The target was a nucleotidyltransferase domain protein from Synergistales.

Target sequence: MLTREIVETAHPLKIVLFGKADKGRWANDVDLLVVVPEEVPLRQTAFMLRERMRRTAVPFKLIITTPNDLEEPKRPLGLIYRHIIESGRVIYAA

Starting nanobody, numbered sequentially along the chain: QVQLQESGGGLVQAGGSLRLSCAASGNNYIIYDMGWYRQAPGKEREFVAGITREGVTAYADSVKGRFTISRDNAKNTVYLQMNSLKPEDTAVYYCAVEAASYGNPNKKTDYWGQGTQVTVSS

Computed backbone of the complex, before any changes:
Amino acid sequence: MLTREIVETAHPLKIVLFGKADKGRWANDVDLLVVVPEEVPLRQTAFMLRERMRRTAVPFKLIITTPNDLEEPKRPLGLIYRHIIESGRVIYAA
Amino acid sequence: QVQLQESGGGLVQAGGSLRLSCAASGNNYIIYDMGWYRQAPGKEREFVAGITREGVTAYADSVKGRFTISRDNAKNTVYLQMNSLKPEDTAVYYCAVEAASYGNPNKKTDYWGQGTQVTVSS
């Protein structure tokens, strides 16, 4: 349902659900890392996705990234995103 | 340029706790992600913990459950609460921030602190 809307809006390569499994059984946040192709305009796509997700009235965090950002060895803090993917649950893959 | 001021290191017994702080300052800069690395003698610098601007955290497996990263965006300060410290946590801890100037917000650059020593005795 939400996954379908993200797919139709951003055409992602992957969606990773994170944080929810670590917050216990009563957590109702939706925390998503969305991997999009390199050619996707990240800022515009992030804005559209955040606006659609706000309308659900569910608390959320949304991270949008690309494969190059995930594999970029010269950005030490990019390792945050790789750790998120490794500890999260993939809910969509193209 | 972004200036980083680290504090909170020191000597502590195994099982003890320390809290590191790192304040980032700089006119006309946007501070994005922040985090901590550490380097023990003779080893490569390794990732410890990071926190995105949105507040999303990540931890190295060796510290998960024992260390907690947090940030205060109003002060551009990142914190590392280190509990249940072990001798293998002994290292120089480096604050790292990703920042860009308002004049060139797409050119993000990593900035590093000078490091603070953490020593955990058996």

All structures and effects on binding described here came from computational prediction, not from laboratory measurement.

## Variant 1

Glu54→Gln removed a charge from the binder's CDR2. The starting design had no reliable placement on the target, so Glu54 had no assignable partners. Following the substitution, the target was predicted to be bound about as well as before. The placement stayed uncertain, and the starting sequence remained the working design.

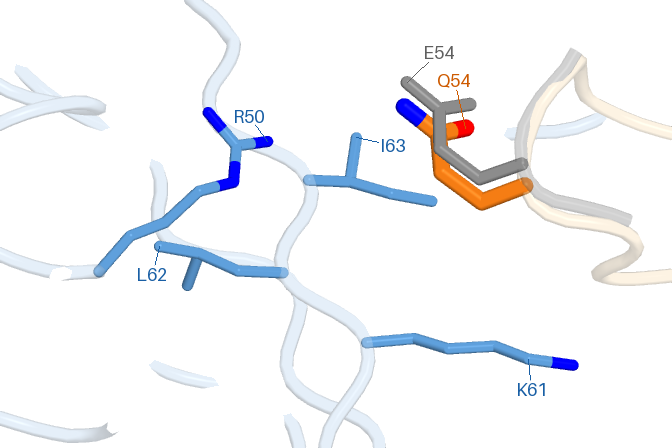
Glu54→Gln near the target's Arg50, Lys61 and Ile63, with the old side chain gray, the new one orange and target residues blue. In every panel, a dashed line is a polar contact in that particular model; the text counts only contacts that most of the models share.

## Variant 2

Gly50→Gln added a polar side chain to CDR2, where the glycine's contacts were unknown. The prediction was that this weakened binding. With no dependable pose, no contact could explain the loss, and the substitution was set aside.

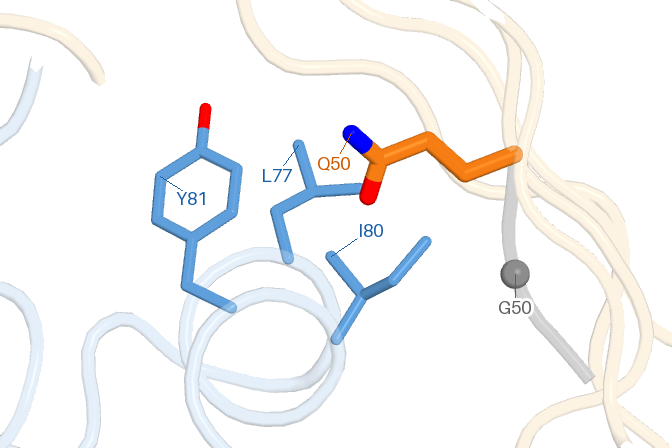
Gly50→Gln with the target's Leu77, Ile80 and Tyr81.

## Variant 3

Ala58→Phe put an aromatic ring in place of a CDR2 methyl group with no established partners. The variant behaved in the model as a poorer binder and was dropped. It too lacked a credible pose, leaving the cause open.

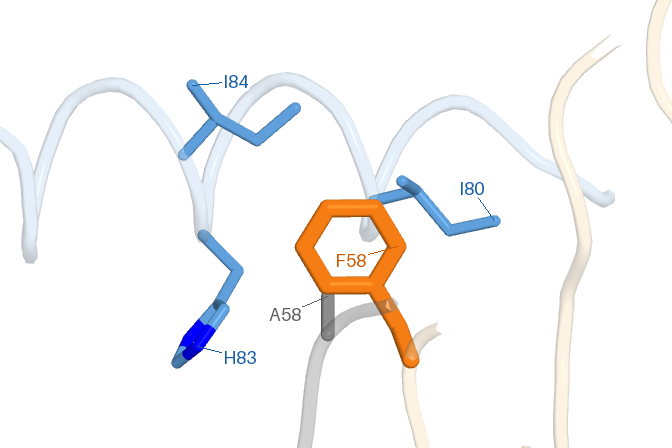
Ala58→Phe with the target's Ile80, His83 and Ile84.

## Variant 4

Thr52→Met exchanged a short, branched CDR2 residue, its contacts also undefined, for a long, flexible one. The change decreased the binder's predicted affinity. No trustworthy complex emerged to show why, and threonine stayed.

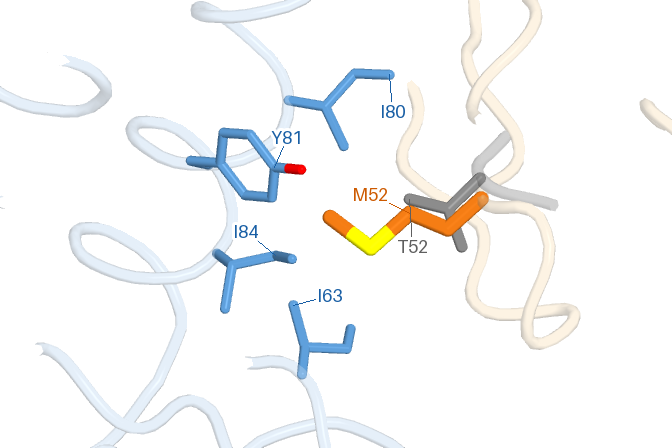
Thr52→Met with the target's Ile63, Ile80, Tyr81 and Ile84.

## Variant 5

Gly35→Pro altered a CDR1 residue with no known target contacts. Computed affinity was lower than for the working design, and the pose remained unresolved. Proline restricts the backbone and lacks an amide hydrogen, so it may have suited the nanobody's own fold poorly.

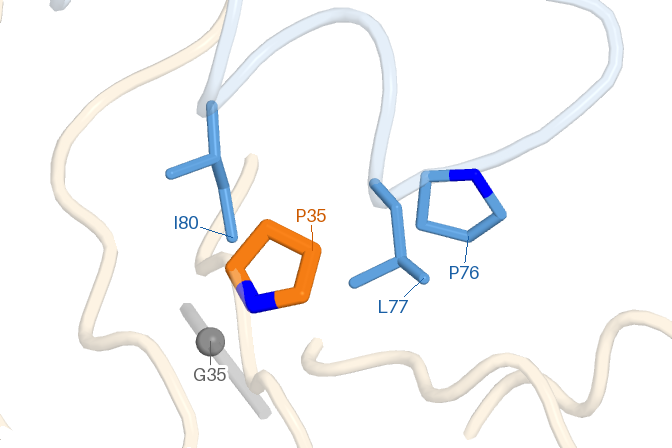
Gly35→Pro with the target's Pro76, Leu77 and Ile80.

## Variant 6

Gly35→Asn replaced the same glycine with a small amide. Afterward, the target was predicted to be bound less well. Again there were no reliable contacts to interpret, although the two results suggested limited room at this position. Glycine was retained.

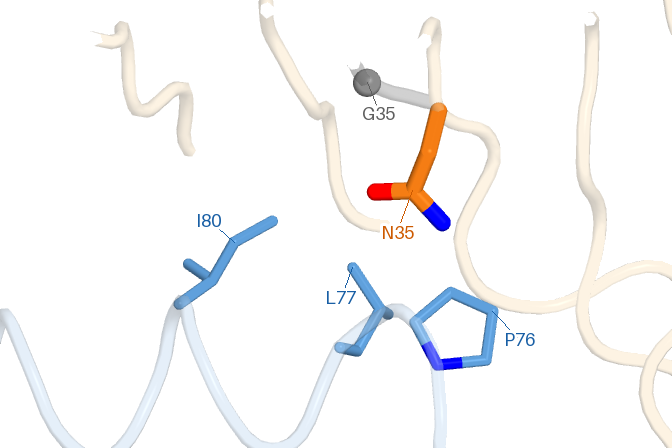
Gly35→Asn with the target's Pro76, Leu77 and Ile80.

## Variant 7

Asp33→Val swapped a CDR1 carboxylate, with no assignable partners, for a hydrophobic group of similar size. The model indicated stronger binding, and this became the working design.

The nanobody now docked convincingly, with Val33 against the target's Leu77, Ile80 and Tyr81. Burying a charge among such residues costs hydration without supplying a counter-charge, which probably explained the advantage of valine.

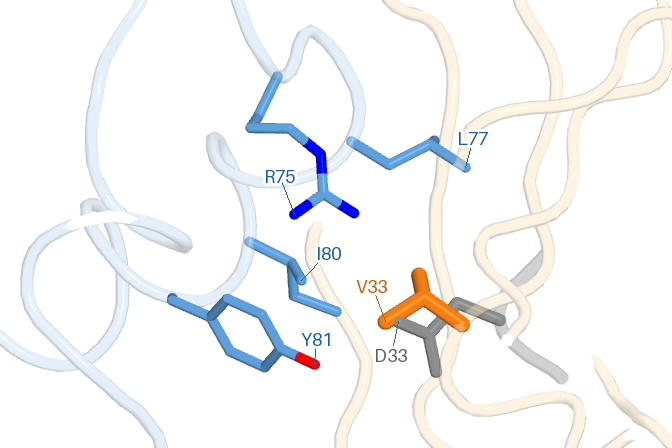
Asp33→Val with the target's Arg75, Leu77, Ile80 and Tyr81.

## Variant 8

Ile30→Arg and Val33→Asp in CDR1 were combined with Thr109→Tyr in CDR3. Ile30 had grazed the target's Arg43 and Thr109 its Arg75, while Val33 had rested on its Leu77, Ile80 and Tyr81.

The variant behaved as a severely compromised binder in the prediction and was discarded. The defined pose vanished. Restoring aspartate was the likeliest cause, given variant 7, though the other substitutions could have contributed.

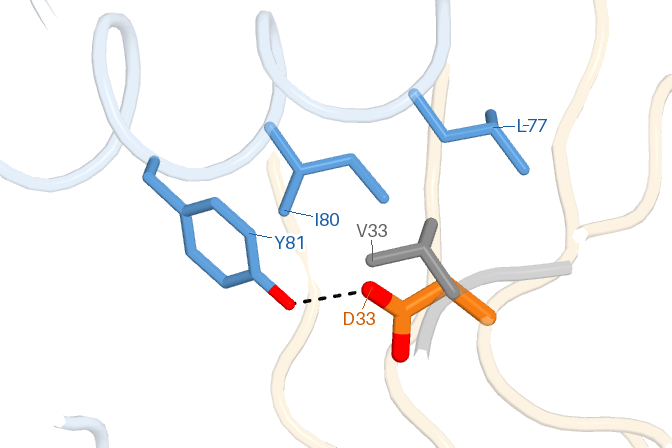
Val33→Asp with the target's Leu77, Ile80 and Tyr81.

## Variant 9

Glu54→Thr shortened a residue that, in the docked design, formed a salt bridge with the target's Arg50 and lay against its Lys61 and Ile63. The change reduced predicted affinity and was not kept.

Thr54 reached only Lys61, and the binder's Val56 lost its own contact with that lysine. Both reach and charge plausibly mattered. Glutamine had been tolerated, but it preserved the length and was tried before any stable pose existed.

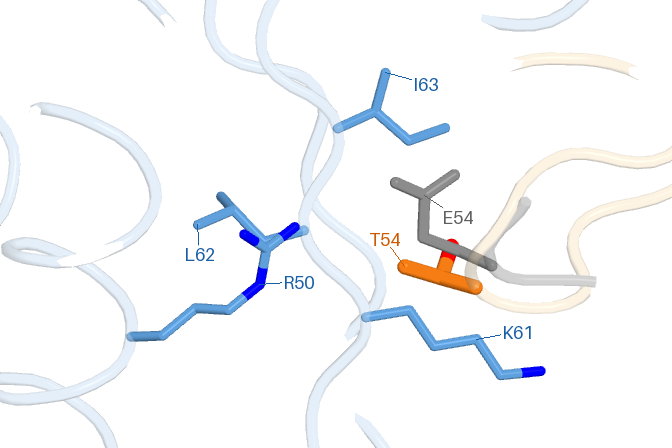
Glu54→Thr with the target's Arg50, Lys61 and Ile63.

## Variant 10

Gly50→Gln was tried again, now alongside Val33, where the glycine only brushed the target's Ile80. Computed affinity was much higher, and the variant became the working design.

Gln50 packed against the target's Leu77 and Ile80 and hydrogen-bonded to the backbone of its Pro76 and Ile80. It apparently filled a gap while satisfying main-chain polar groups. The contrast with variant 2 suggested that glutamine could help only once Val33 had established the pose.

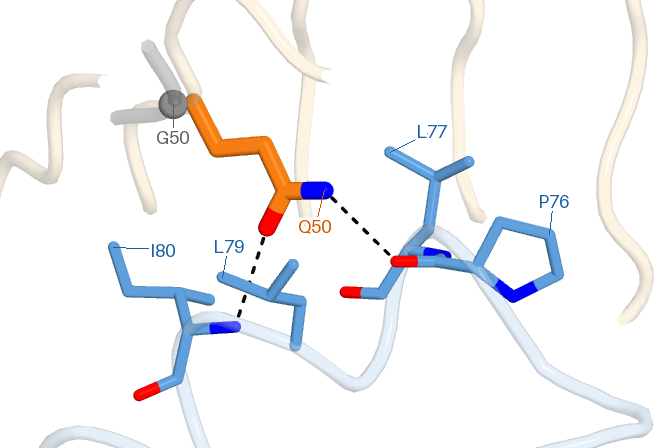
Gly50→Gln with the target's Pro76, Leu77, Leu79 and Ile80.

## Variant 11

Ala58→Leu in CDR2 came with Glu98→Gln, Lys108→Arg and Asp110→Glu in CDR3. Ala58 had touched the target's Ile80. Glu98 had contacted the target's Leu77 and Tyr81 and paired with its Arg75, but lay near its like-charged Asp69. Lys108 had bonded to the target's Asp69 and Tyr81, and Asp110 to its Arg75 and Leu77 backbone.

Following these substitutions, the target was predicted to be bound better, and all four were carried forward.

Leu58 spread across the target's Leu79, Ile80 and His83. Gln98 kept a hydrogen bond to the target's Tyr81, shedding both the repulsion and the salt bridge. Arg108 retained lysine's partners and added hydrogen bonds involving backbone at the target's Ile64 and Arg75. Glu110 merely packed against the target's Arg75, Pro76 and Leu77. Broader nonpolar contact and the extra bonds may have outweighed the lost ion pairs, but no substitution could be credited alone.

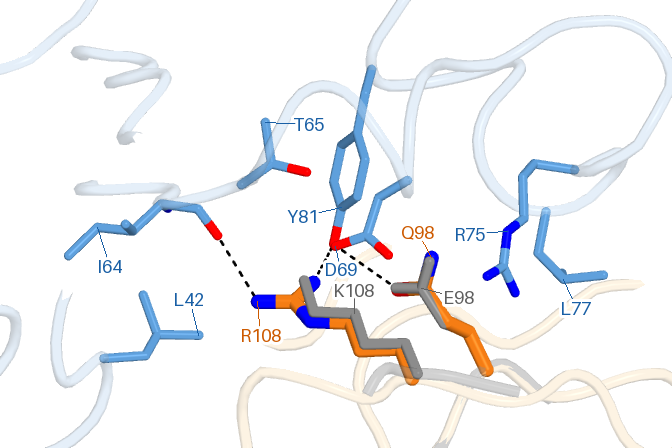
Lys108→Arg and Glu98→Gln with target residues including Ile64, Asp69, Arg75 and Tyr81.

## Variant 12

Glu110→Val replaced the acid lying along the target's Arg75, Pro76 and Leu77. The prediction was weaker binding, so glutamate stayed. Valine kept the latter two contacts but lost Arg75, suggesting that an acidic group beside this arginine was useful even without a salt bridge.

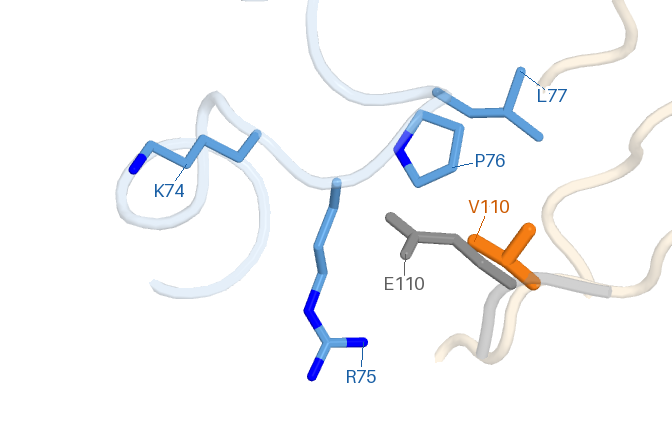
Glu110→Val with the target's Arg75, Pro76 and Leu77.

## Variant 13

Gly35→Lys, Leu58→Ile, Val97→Thr and Asn106→Leu spanned all three CDRs. Gly35 and Val97 had lightly touched the target's Leu77, and Leu58 had covered its Leu79, Ile80 and His83. Asn106 had hydrogen-bonded to the backbone of the target's Glu38, Val40 and Leu42.

The variant was modelled as a far poorer binder and was rejected. No reliable pose survived. Leucine could not reproduce asparagine's side-chain hydrogen bonds, and lysine may have crowded position 35, but the effects were inseparable.

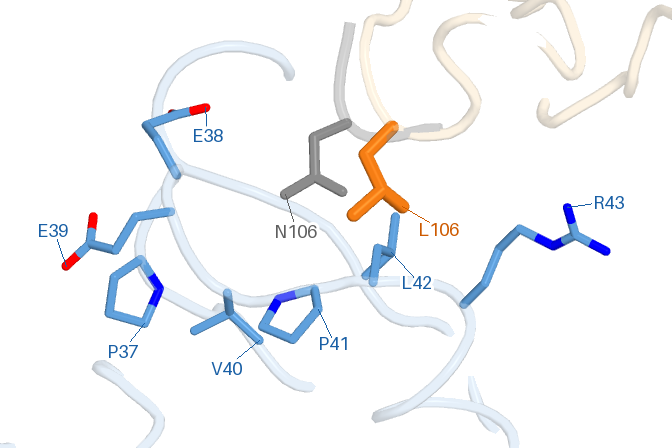
Asn106→Leu laid onto the earlier design's pose, with the target's Glu38, Val40 and Leu42.

## Variant 14

Leu58→Ala was joined by Tyr102→Pro and Glu110→Val in CDR3. Leu58 had lain on the target's Leu79, Ile80 and His83, Tyr102 on its Arg43, and Glu110 on its Arg75, Pro76 and Leu77. Together the changes sharply decreased predicted affinity, and none was kept.

Ala58 and Pro102 made only glancing contacts, while Val110 and the binder's Arg108 both lost interactions with the target's Arg75. The drop exceeded that for Val110 alone, implicating one or both of the other substitutions.

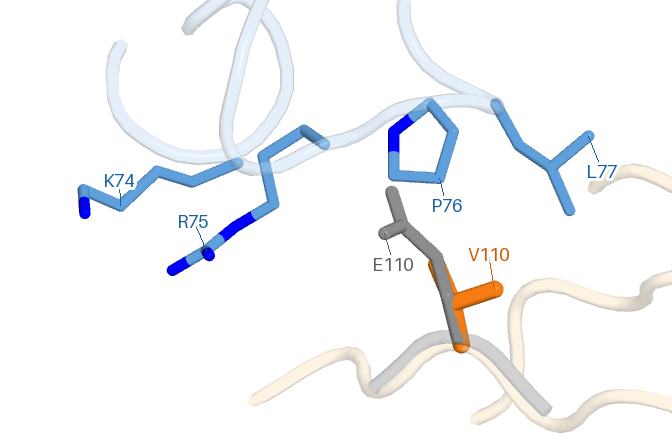
Glu110→Val with the target's Lys74, Arg75, Pro76 and Leu77.

## Variant 15

Val33→Phe enlarged the residue seated against the target's Leu77, Ile80 and Tyr81. Computed affinity was far lower, and valine stayed. The nanobody lost its defined placement, probably because the ring was too large for the site. Hydrophobic character alone appeared insufficient.

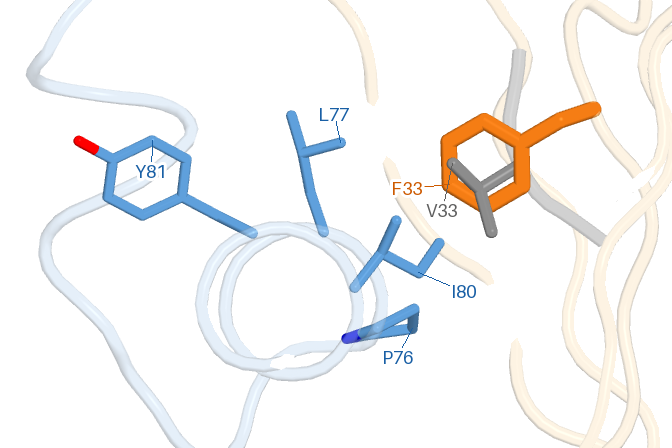
Val33→Phe with the target's Leu77, Ile80 and Tyr81.

## Variant 16

Tyr32→Asp in CDR1 accompanied Asn106→Asp and Glu110→Asp. Tyr32 had skimmed the target's Tyr81, Asn106 had bonded to backbone at its Glu38, Val40 and Leu42, and Glu110 had rested on its Arg75, Pro76 and Leu77. With these substitutions, the target was predicted to be bound better, giving a new working design.

Asp32 formed a salt bridge with the target's Arg43, and Asp106 hydrogen-bonded to the backbone of its Leu42 and Arg43. Asp110, the original residue, regained its salt bridge to the target's Arg75 and its bond to the Leu77 backbone. The binder's Pro105 also bonded to Arg43, while Tyr102 lost contact with it. Better charge matching was a reasonable explanation, though individual contributions were unresolved.

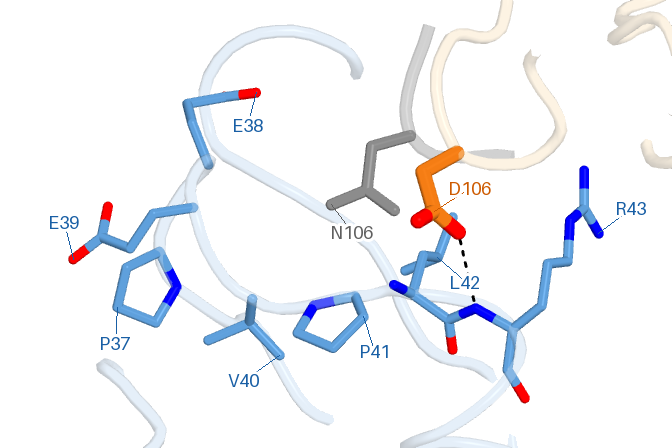
Asn106→Asp with the target's Pro41, Leu42 and Arg43.

## Variant 17

Gly35→Ala added a methyl group where glycine had scarcely reached the target's Leu77. The model indicated essentially unchanged binding, and glycine was retained. Ala35 packed against Leu77, and the binder's Gln50 picked up contact with the target's Ile80. A methyl apparently fitted, but these contacts brought no clear benefit.

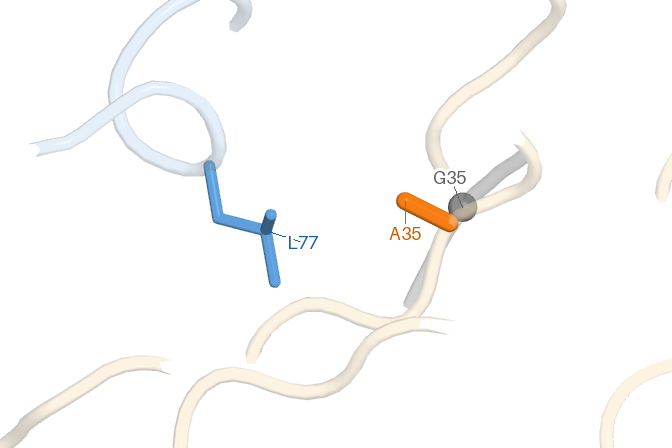
Gly35→Ala with the target's Leu77.

## Variant 18

Thr109→Gln lengthened a residue in marginal contact with the target's Arg75. The variant behaved in the prediction as an equivalent binder, leaving the working design unchanged. Glutamine made equally little contact, consistent with a peripheral position.

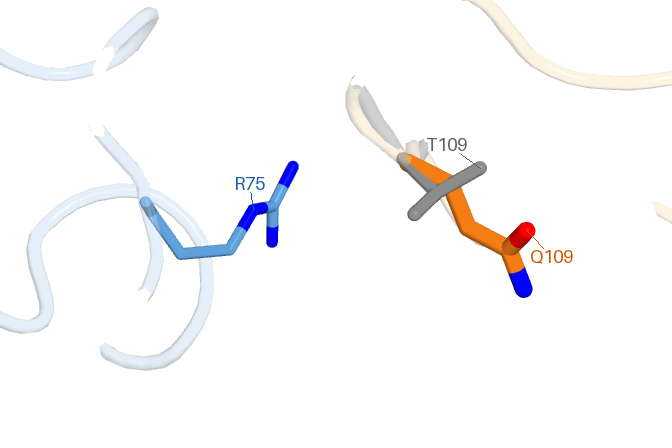
Thr109→Gln with the target's Arg75.

## What the predictions favored

The best design was variant 16, predicted to bind far better than the start. It carried Tyr32→Asp, Asp33→Val, Gly50→Gln, Ala58→Leu, Glu98→Gln, Asn106→Asp and Lys108→Arg.

Final sequence: QVQLQESGGGLVQAGGSLRLSCAASGNNYIIDVMGWYRQAPGKEREFVAQITREGVTLYADSVKGRFTISRDNAKNTVYLQMNSLKPEDTAVYYCAVQAASYGNPDKRTDYWGQGTQVTVSS

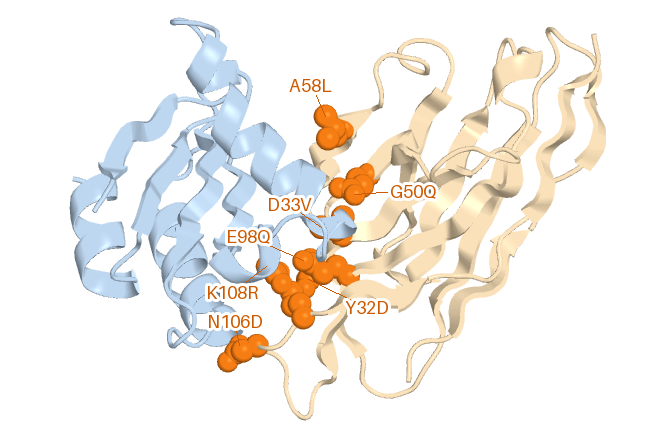
The final complex, with the target pale blue, the binder pale orange and side chains differing from the start as orange spheres.

The predictions favored close-fitting coverage of the target's largely nonpolar stretch from Pro76 to Tyr81. The clearest evidence supported a compact hydrophobe at binder position 33 and, with that in place, a glutamine at 50 reaching the target backbone. The binder's Leu58 and Gln98, with framework residues Tyr37, Phe47 and Trp112, completed this coverage.

Around that center, the favored design matched charges: binder acids at 32, 54 and 110 faced the target's Arg43, Arg50 and Arg75, respectively, and Arg108 faced its Asp69. Binder position 106 supplied a short hydrogen-bonding side chain for the target backbone near Leu42. Several of these residues arrived in groups, making their separate value less certain.

The predictions argued against aspartate or a bulky ring at binder position 33, short uncharged replacements for the acids at 54 and 110, and probably anything larger than alanine at 35.